Design review of an antibody Fv against a Rhodohalobacter GIY-YIG nuclease family protein

The target was a GIY-YIG nuclease family protein from Rhodohalobacter, or possibly one domain of it.

Target sequence: MGMKRNRHIYHVYILTNRHHTVLYIGMTGKGLFRIKEHIDKVNPGFIKKYNVNKLIYMERFTEVTDAIAREKQLKKWSRKKKEWLIGKDNPEWENLFLKYTKSN

Starting Fv, with VH and VL each numbered sequentially: VH: EVQLVQSGAELKKPGESLKISCKASGYTFTDAFLVWVRQMPGEGLEWMGSIDADDSYKRYSLSFEGRVTFSVDKSTTTAYLQWSSLKVSDSAIYYCARIPISDSRNFALDPWGQGTLVTVSS VL: DIVMTQSPSSLSASVGDRVTITCRASQSIRKNLNWYQQKPGKAPKVLIYAASNLQSGIPSRFSGSGSGSHFTLTISSLQPEDFATYYCQEFLSLYPITFGQGTKVEIK

Modelled complex:
């Protein structure tokens, strides 16, 4: 019942490379533009090695346990299901960093 | 033909358990989410939660979390909604419905089951 | 959670009338909105998906429009079989799914 006092925002997100051959699933509580820093902390060099810098999908959560469960689910999904989910809101696979970081 | 066929009406007493079923046919069962919807007498549609038919990942609405359990059986292509202890306030019609995973980019609930009337009275 | 508000809650109209039902979301849901029809004693059925796409098999007198937070369902010429309750439903995240409270359409 004390959950109303502070709402923390968590994101589960999908990144891809330029050629859309890699799908990276992650979760963060540090906001959208800090995703690259978070990935470098958890997997040093990953973004540089795979050029995974396009944000193509994300979901917002207020409970960390829901975000963790969703991240685990998406990591186990087939590529078909991931593409289906991405296509719901981003059929052109546009880079959402350009939209959301401008909106701050 | 894509169909969801639900189990028949139930007349129960408070405190009893209940498991109702939703049998799917005419499509690849694991290429879908199953959704449970409650409709109380004379009232609107209320999302209870959803379950991924492939990996059993589920989300309950806050109103139903801890009060019901969803499950699926891939071998019989059947989804289940279960109460461990019914209350009189659980008297309602319960629908199952499908969100297909397909190339059509149509995310509507289609089809719906015919509904299962649950009556809980002393 | 997203709150979906329909208006009116009920209406009376004559056969042949143009009927408009609105649905407002508490935040932008882009085009992630479906419309359903439910007749008494029956399960709902989809009319419109993704705000404006007519479901296969649904008469062309039904149309949907809108995006963001304001949506409409229009019946261009009401028929006797259109007596029903109509629901909007958002699917922004697929978890949760939220329905509007419904609009009952009655014939005078």
């Amino acid at each position: 019942m004390g959950m109303k006092r502070n709402r923390h925002i968590y994101h589960v997100y999908i990144l891809t490379n330029r050629h859309h051959t890699v799908l990276y699933i992650g979760m963060t509580g540090k906001g959208l533009f800090r995703i690259k820093e978070h990935i470098d902390k958890v997997n040093p060099g990953f973004i540089k090695k795979y050029n995974v810098n396009k944000l193509i999908y994300m979901e917002r959560f207020t409970e960390v346990t829901d975000a963790i469960a969703r991240e685990k689910q998406l990591k186990k999904w087939s590529r078909k299901k991931k593409e289906w989910l991405i296509g719901k809101d981003n059929p052109e696979w546009e880079n959402l960093f350009l939209k959301y970081t401008k909106s701050n | 033909e894509v169909q969801l066929v639900q189990s028949g009406a139930e007349l129960k007493k408070p405190g009893e358990s209940l498991k109702i079923s939703c049998k799917a046919s005419g499509y690849t069962f694991t290429d879908a989410f199953l959704v449970w919807v409650r409709q109380m007498p004379g009232e609107g549609l209320e999302w209870m939660g959803s379950i991924d038919a492939d990996d059993s990942y589920k989300r309950y609405s806050l109103s139903f979390e801890g009060r019901v359990t969803f499950s699926v059986d891939k071998s019989t292509t059947t989804a289940y909604l279960q109460w461990s202890s019914l209350k009189v306030s659980d008297s309602a019609i319960y629908y199952c419905a499908r969100i297909p995973i397909s190339d059509s980019r149509n995310f509507a609930l289609d089809p719906w089951g015919q509904g299962t009337l649950v009556t809980v009275s002393s | 959670d997203i709150v979906m508000t329909q208006s009116p809650s009920s209406l009376s109209a004559s056969v042949g009338d143009r009927v408009t039902i609105t649905c407002r979301a508490s935040q932008s849901i882009r085009k992630n909105l479906n419309w359903y029809q439910q007749k008494p004693g029956k399960a709902p059925k989809v009319l419109i998906y993704a705000a404006s796409n007519l479901q296969s098999g649904i008469p062309s007198r039904f149309s949907g429009s809108g995006s963001g937070s304001h949506f409409t369902l229009t019946i261009s010429s009401l028929q006797p079989e259109d007596f029903a309750t109509y629901y909007c439903q958002e699917f922004l995240s697929l978890y949760p799914i939220t329905f509007g409270q419904g609009t009952k359409v009655e014939i005078k």

All structures and outcomes described here were computed, and none was confirmed by experiment.

1. The first mutant combined VH D54G with VL N32S. In the starting design, VH Asp54 in CDR-H2 grazed target Lys81, and VL Asn32 in CDR-L1 hydrogen-bonded to target Asp89. Predicted affinity fell, so the starting design remained the current lead. The mutant could not be placed reliably on the target. Serine may have been too short to reach Asp89, and glycine removed a negative charge near Lys81, but the effects could not be separated.

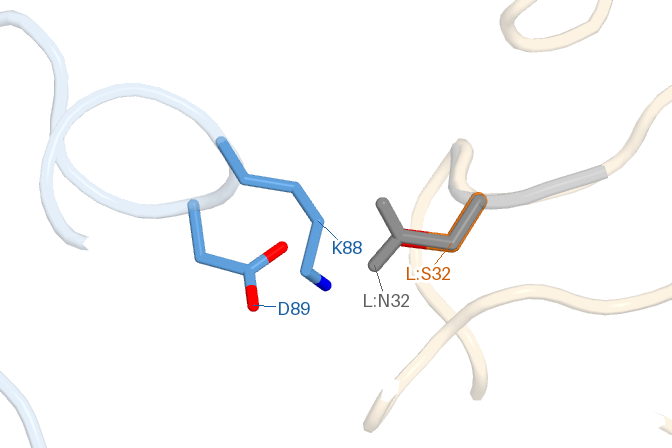
VL N32S is overlaid on the earlier pose, with the old side chain in gray, the new one in orange, and target Lys88 and Asp89 in blue. Each close-up shows one of several predicted models, with close polar atoms joined by dashes; the description keeps to bonds found in a majority of the models.

2. VH D52E/D55Y altered CDR-H2, where Asp52 formed a salt bridge with target Lys81 and Asp55 had no consistent partner. The calculation strongly disfavored the pair and gave no dependable binding geometry. Glutamate kept the charge, so its extra length may have misplaced the carboxylate, although the bulky tyrosine could also have been responsible.

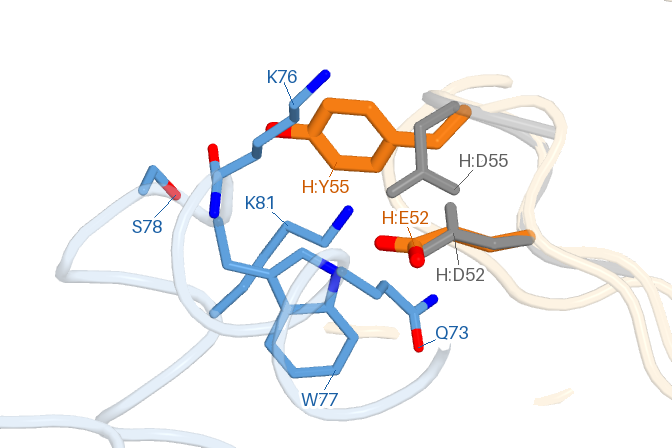
VH D52E/D55Y is overlaid on the earlier pose near target Gln73, Trp77 and Lys81.

3. In VH D54Y/I101Q, the swaps replaced Asp54, at the edge of target Lys81, and Ile101 in CDR-H3, which lay against target Lys81 and Trp84. Predicted affinity fell sharply. No trustworthy complex emerged. A polar amide was probably a poor substitute for isoleucine against an indole ring and a lysine's hydrocarbon stem, and losing the aspartate may have added to the cost.

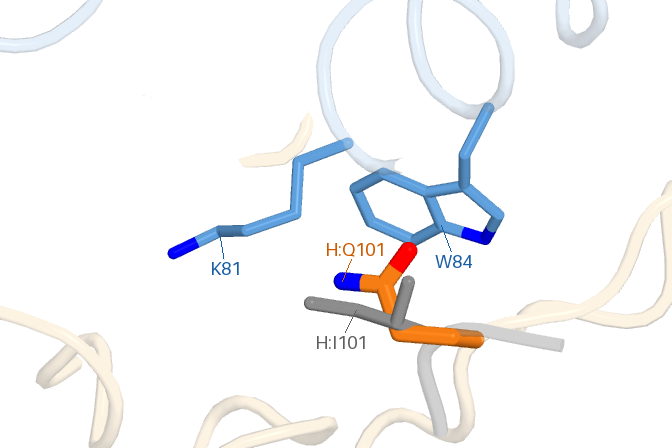
VH I101Q is superimposed on the earlier pose beside target Lys81 and Trp84.

4. The single swap VH F107Y added a hydroxyl to a CDR-H3 ring that rested against target Trp84 and Lys88. It was favored by the calculation, and the mutant became the current lead. VH Tyr107 kept the packing and hydrogen-bonded to the backbone of both residues, while VL Tyr95 gained a hydrogen bond to target Arg70. The likely benefit was that the hydroxyl reached main-chain polar groups without sacrificing the ring's fit.

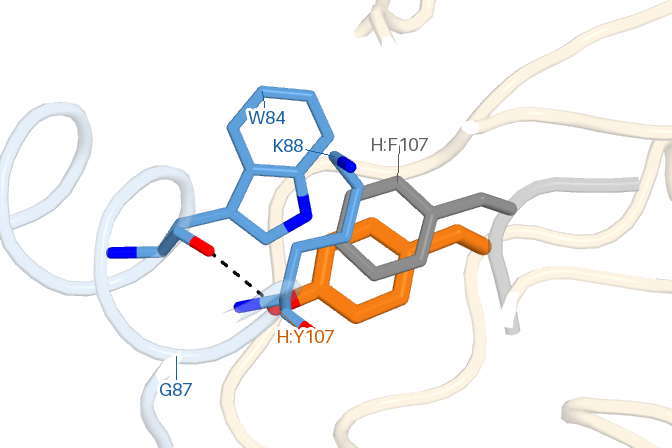
VH F107Y is shown with target Trp84, Gly87 and Lys88.

5. VL S93N/L94I changed neighbors in CDR-L3. Ser93 had brushed target Lys88, and Leu94 had packed against target Trp84 and Lys88. Predicted affinity rose, and both swaps were carried forward. VL Asn93 lightly touched target Glu59 and Arg70, and VL Ile94 extended the packing to target Leu85. Hydrogen bonds were lost from the VL Phe91 backbone to target Lys88 and from VL Tyr95 to target Arg70. Isoleucine's branching may have suited the nonpolar helix surface better, though neither swap was tested alone.

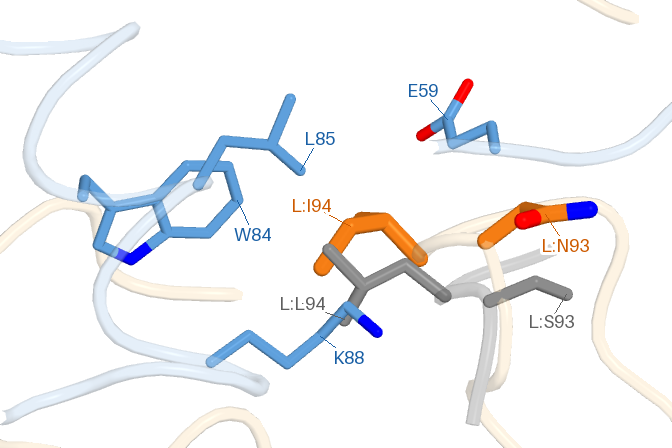
VL S93N/L94I is shown with target Glu59, Trp84, Leu85 and Lys88.

6. VH D52N put an amide in place of the carboxylate that paired with target Lys81. This was computed to be highly unfavorable, and the Fv had no well-defined placement. Because asparagine is nearly the same size as aspartate, the result pointed to the negative charge as an important feature of this position.

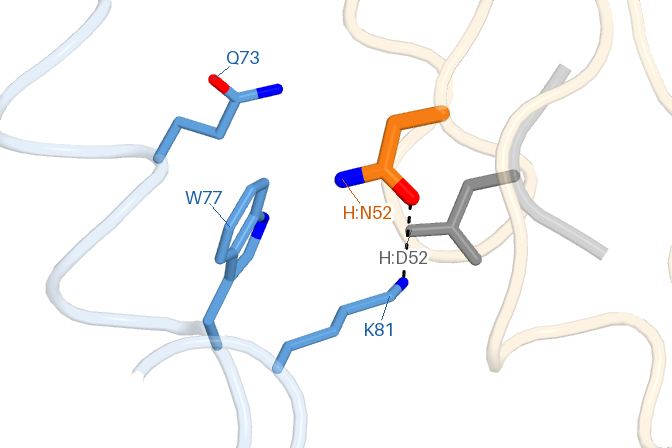
VH D52N appears beside target Gln73, Trp77 and Lys81.

7. The next mutant joined VH R105K to VL I94N. VH Arg105 in CDR-H3 had leaned on target Pro91, and VL Ile94 had covered target Trp84, Leu85 and Lys88. The calculation disfavored the combination. The Fv shifted, leaving VH Lys105 in marginal contact with Pro91 and VL Asn94 just reaching target Tyr57 and Glu59. Hydrogen bonds rearranged too: VL Asn32 lost its bond to target Asp89, while VL Arg30 gained one to that residue's backbone. Reduced packing at either swapped position plausibly let the Fv slip.

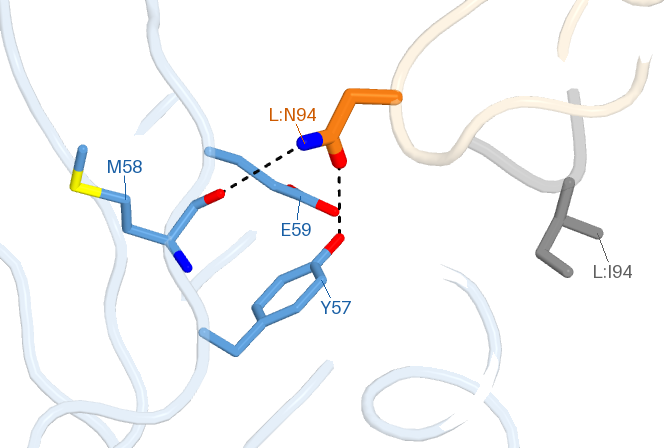
VL I94N is shown near target Tyr57, Met58 and Glu59, with the earlier binder overlaid on the new pose.

8. VH D52Y exchanged the aspartate bridging to target Lys81 for a large aromatic residue. Predicted affinity dropped steeply, and the binding geometry was uncertain. Together with the asparagine and glutamate mutants, this suggested a need for a short acidic side chain, although glutamate had been tried only alongside another swap.

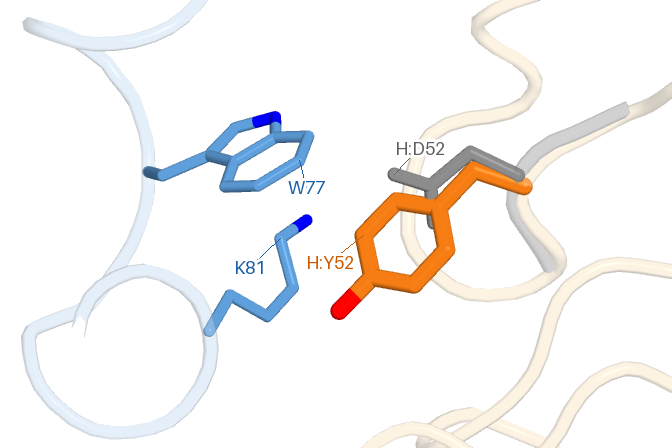
VH D52Y is overlaid on the earlier pose next to target Trp77 and Lys81.

9. With VH Y107D, an acid replaced the tyrosine that packed against target Trp84 and Lys88 and bonded to their backbone. The swap was strongly disfavored by the calculation. VH Asp107 did form a salt bridge with Lys88, but the ring's packing and hydrogen bonds vanished, as did the packing of VL Ile94 against that lysine. A charge pair was apparently poor compensation for a well-fitted ring.

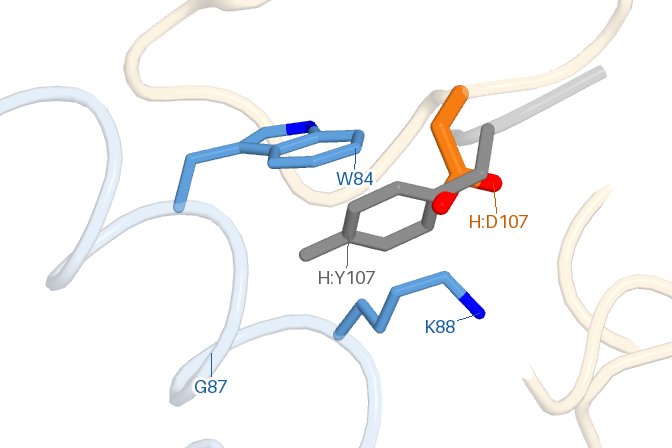
VH Y107D is drawn with target Trp84, Gly87 and Lys88.

10. VH R105I was paired with VL I94W, changing the arginine against target Pro91 and the isoleucine against target Trp84, Leu85 and Lys88. The result was computed to be very unfavorable, with no reliable pose. Tryptophan may have been too large for the space that isoleucine filled, or the shorter residue at VH 105 may have failed to reach the proline.

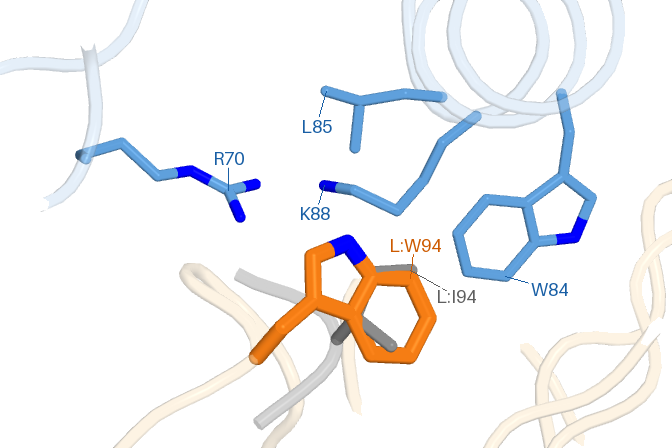
VL I94W appears among target Arg70, Trp84, Leu85 and Lys88.

11. VH F33W/D55H involved Phe33 in CDR-H1, which nestled against target Trp77 and Trp84, and Asp55, by then in faint contact with target Lys81. A large fall in predicted affinity followed. The complex was too uncertain for contacts to be assigned. A bigger ring could have crowded the target tryptophans, and histidine also removed negative charge near the lysine.

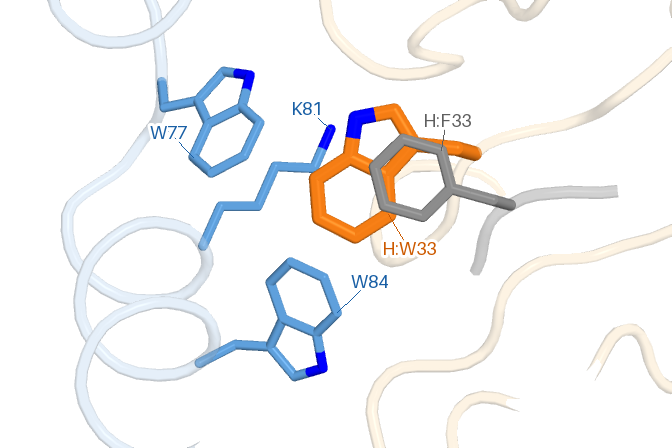
VH F33W is shown with target Trp77, Lys81 and Trp84.

12. VL L92V/N93S shortened Leu92, whose backbone hydrogen-bonded to target Lys88, and restored serine in place of Asn93, which skimmed target Glu59 and Arg70. The mutant was computed to be unfavorable. VL Val92 kept the backbone bond, but VL Ser93 had no persistent contact, and VL Ile94 no longer packed against target Leu85 or Lys88. The swaps may have changed how the loop presented its isoleucine.

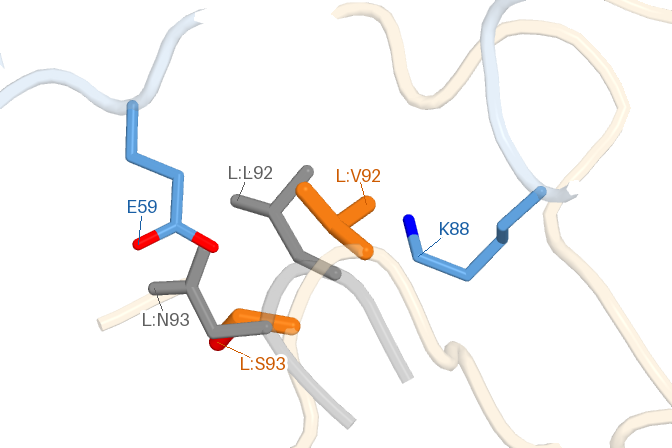
VL L92V/N93S is drawn beside target Glu59 and Lys88.

13. VH I101F introduced an aromatic ring where isoleucine had met target Lys81 and Trp84. Predicted affinity fell. VH Phe101 packed against the same residues, while VL Tyr95 lost a hydrogen bond that it made to target Gln73 in the current lead. The local contacts did not explain the decline, though a flat ring may have fitted less snugly than a branched chain.

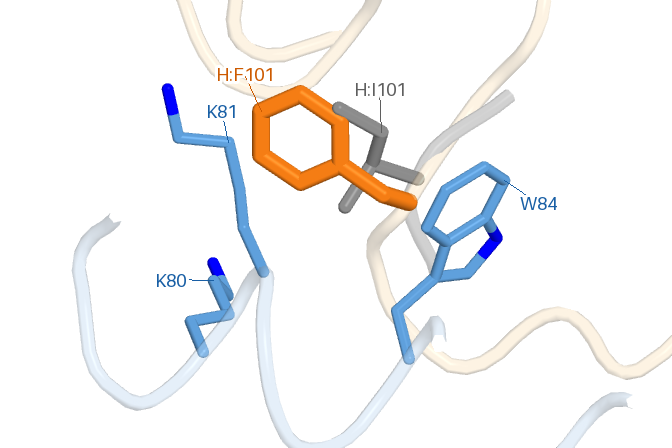
VH I101F is shown with target Lys80, Lys81 and Trp84.

14. VL R30K/Y95E spanned CDR-L1 and CDR-L3. Arg30 had formed a salt bridge with target Asp89 while lying near the positive charge of target Lys88, and Tyr95 had hydrogen-bonded to target Gln73. The calculation favored this mutant, which became the current lead. VL Lys30 kept the salt bridge without the close approach to Lys88. VL Glu95 only grazed Gln73, and VH Arg59 came near the like-charged target Arg70. Relief of repulsion at VL 30 was a plausible contributor, but neither swap could be credited alone.

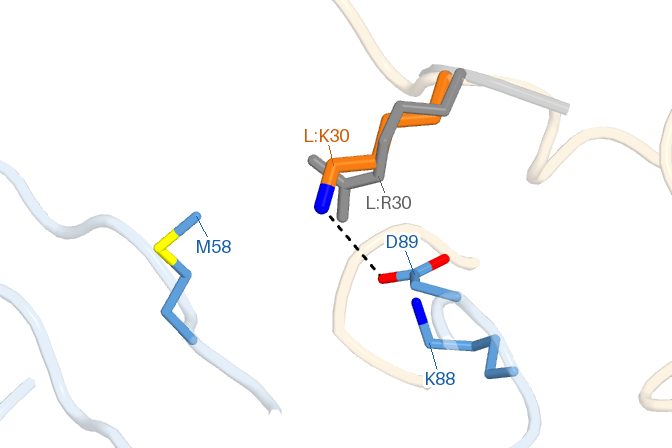
VL R30K appears with target Met58, Lys88 and Asp89.

15. VH Y57W enlarged the CDR-H2 ring that lay against target Gln73. Predicted affinity was essentially unchanged, and the current lead kept its tyrosine. VH Trp57 made the same contact, suggesting that either ring provided enough surface there.

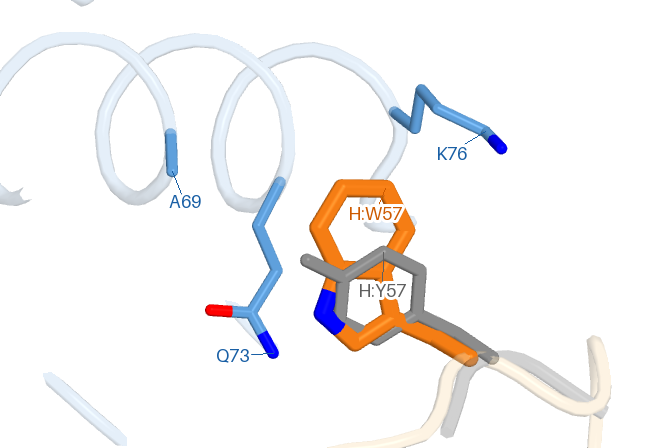
VH Y57W is drawn with target Ala69, Gln73 and Lys76.

16. VH I101G came together with VL L92V. In the current lead, VH Ile101 stretched across target Lys80, Lys81 and Trp84, and the VL Leu92 backbone bonded to target Lys88. The pair was heavily disfavored by the calculation. VL Val92 retained its bond, and VH Gly101 made a backbone hydrogen bond to Trp84, but the isoleucine's packing was gone. So were the salt bridge from VH Asp55 to target Lys81 and the packing of VH Arg105 against target Pro91. Glycine probably left a gap and loosened CDR-H3, although valine, present in an earlier disfavored mutant, may have contributed.

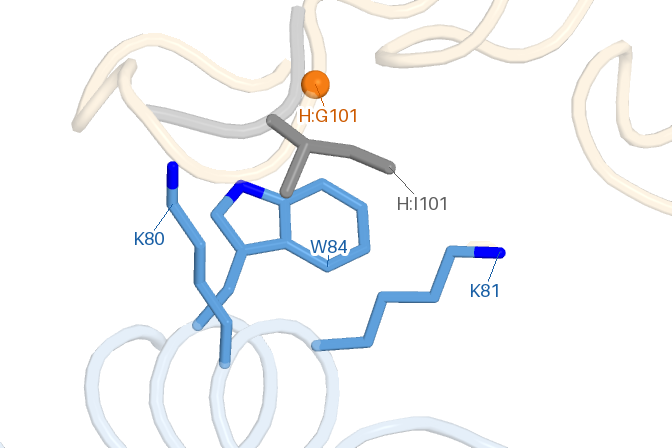
VH I101G is shown beside target Lys80, Lys81 and Trp84.

17. VH S102I and VL I94Q replaced a CDR-H3 serine at the fringe of target Trp84 and the isoleucine seated against target Trp84, Leu85 and Lys88. Predicted affinity fell a long way. VH Ile102 remained peripheral. VL Gln94 hydrogen-bonded to target Arg70 and packed against target Trp77 and Trp84, but left Leu85 and Lys88. As with asparagine, a polar residue at VL 94 seemed to give up useful nonpolar contact, though a cost from the VH swap could not be excluded.

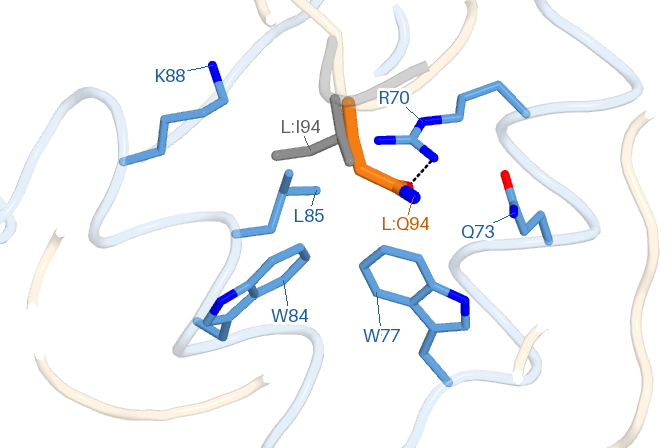
VL I94Q appears with target Arg70, Trp77, Trp84, Leu85 and Lys88.

The best design overall was mutant 14, which carried VH F107Y and VL R30K/S93N/L94I/Y95E. The calculation favored it by a large margin over the starting Fv, and its interface was predicted with confidence.

Final Fv: VH: EVQLVQSGAELKKPGESLKISCKASGYTFTDAFLVWVRQMPGEGLEWMGSIDADDSYKRYSLSFEGRVTFSVDKSTTTAYLQWSSLKVSDSAIYYCARIPISDSRNYALDPWGQGTLVTVSS VL: DIVMTQSPSSLSASVGDRVTITCRASQSIKKNLNWYQQKPGKAPKVLIYAASNLQSGIPSRFSGSGSGSHFTLTISSLQPEDFATYYCQEFLNIEPITFGQGTKVEIK

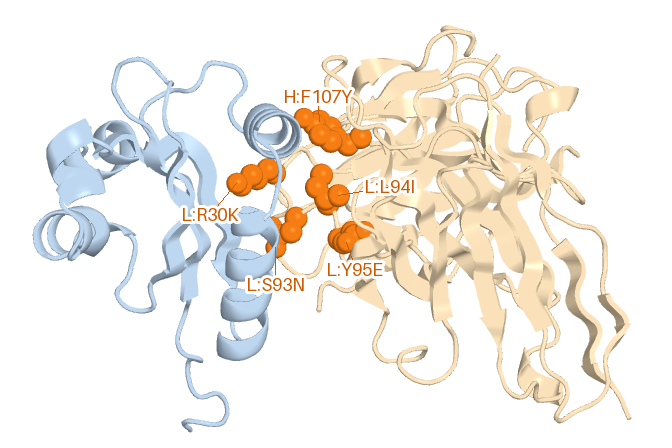
The whole final complex is shown with the target in pale blue, the Fv in pale orange, and the side chains that differ from the start as orange spheres.

The predictions favored a binder that covered the target helix around Trp84 and Lys88 with closely fitting, largely nonpolar side chains. Tyrosine at VH 107, offering both a ring and a hydroxyl for the target backbone, was the only gain isolated by a single swap. Medium-sized, branched hydrophobic residues were preferred at VH 101 and VL 94. VH Phe33, VH Ile99 and VL Phe91 completed this surface, with VH Arg105 against target Pro91 and either tyrosine or tryptophan at VH 57 against target Gln73.

Around that core, the predictions favored complementary charges. Target Lys81 called for aspartate at VH 52, supported in the final model by VH Asp54 and Asp55, and target Lys80 paired with VH Asp31. Target Asp89 was met by VL Lys30 and a hydrogen bond from VL Asn32. The clearest changes to avoid were neutralizing VH Asp52, trading the VH Tyr107 ring for a charge, and putting phenylalanine at VH 101. Combined swaps also argued, less directly, against glycine or glutamine at VH 101, polar or very bulky residues at VL 94, and a larger ring at VH 33.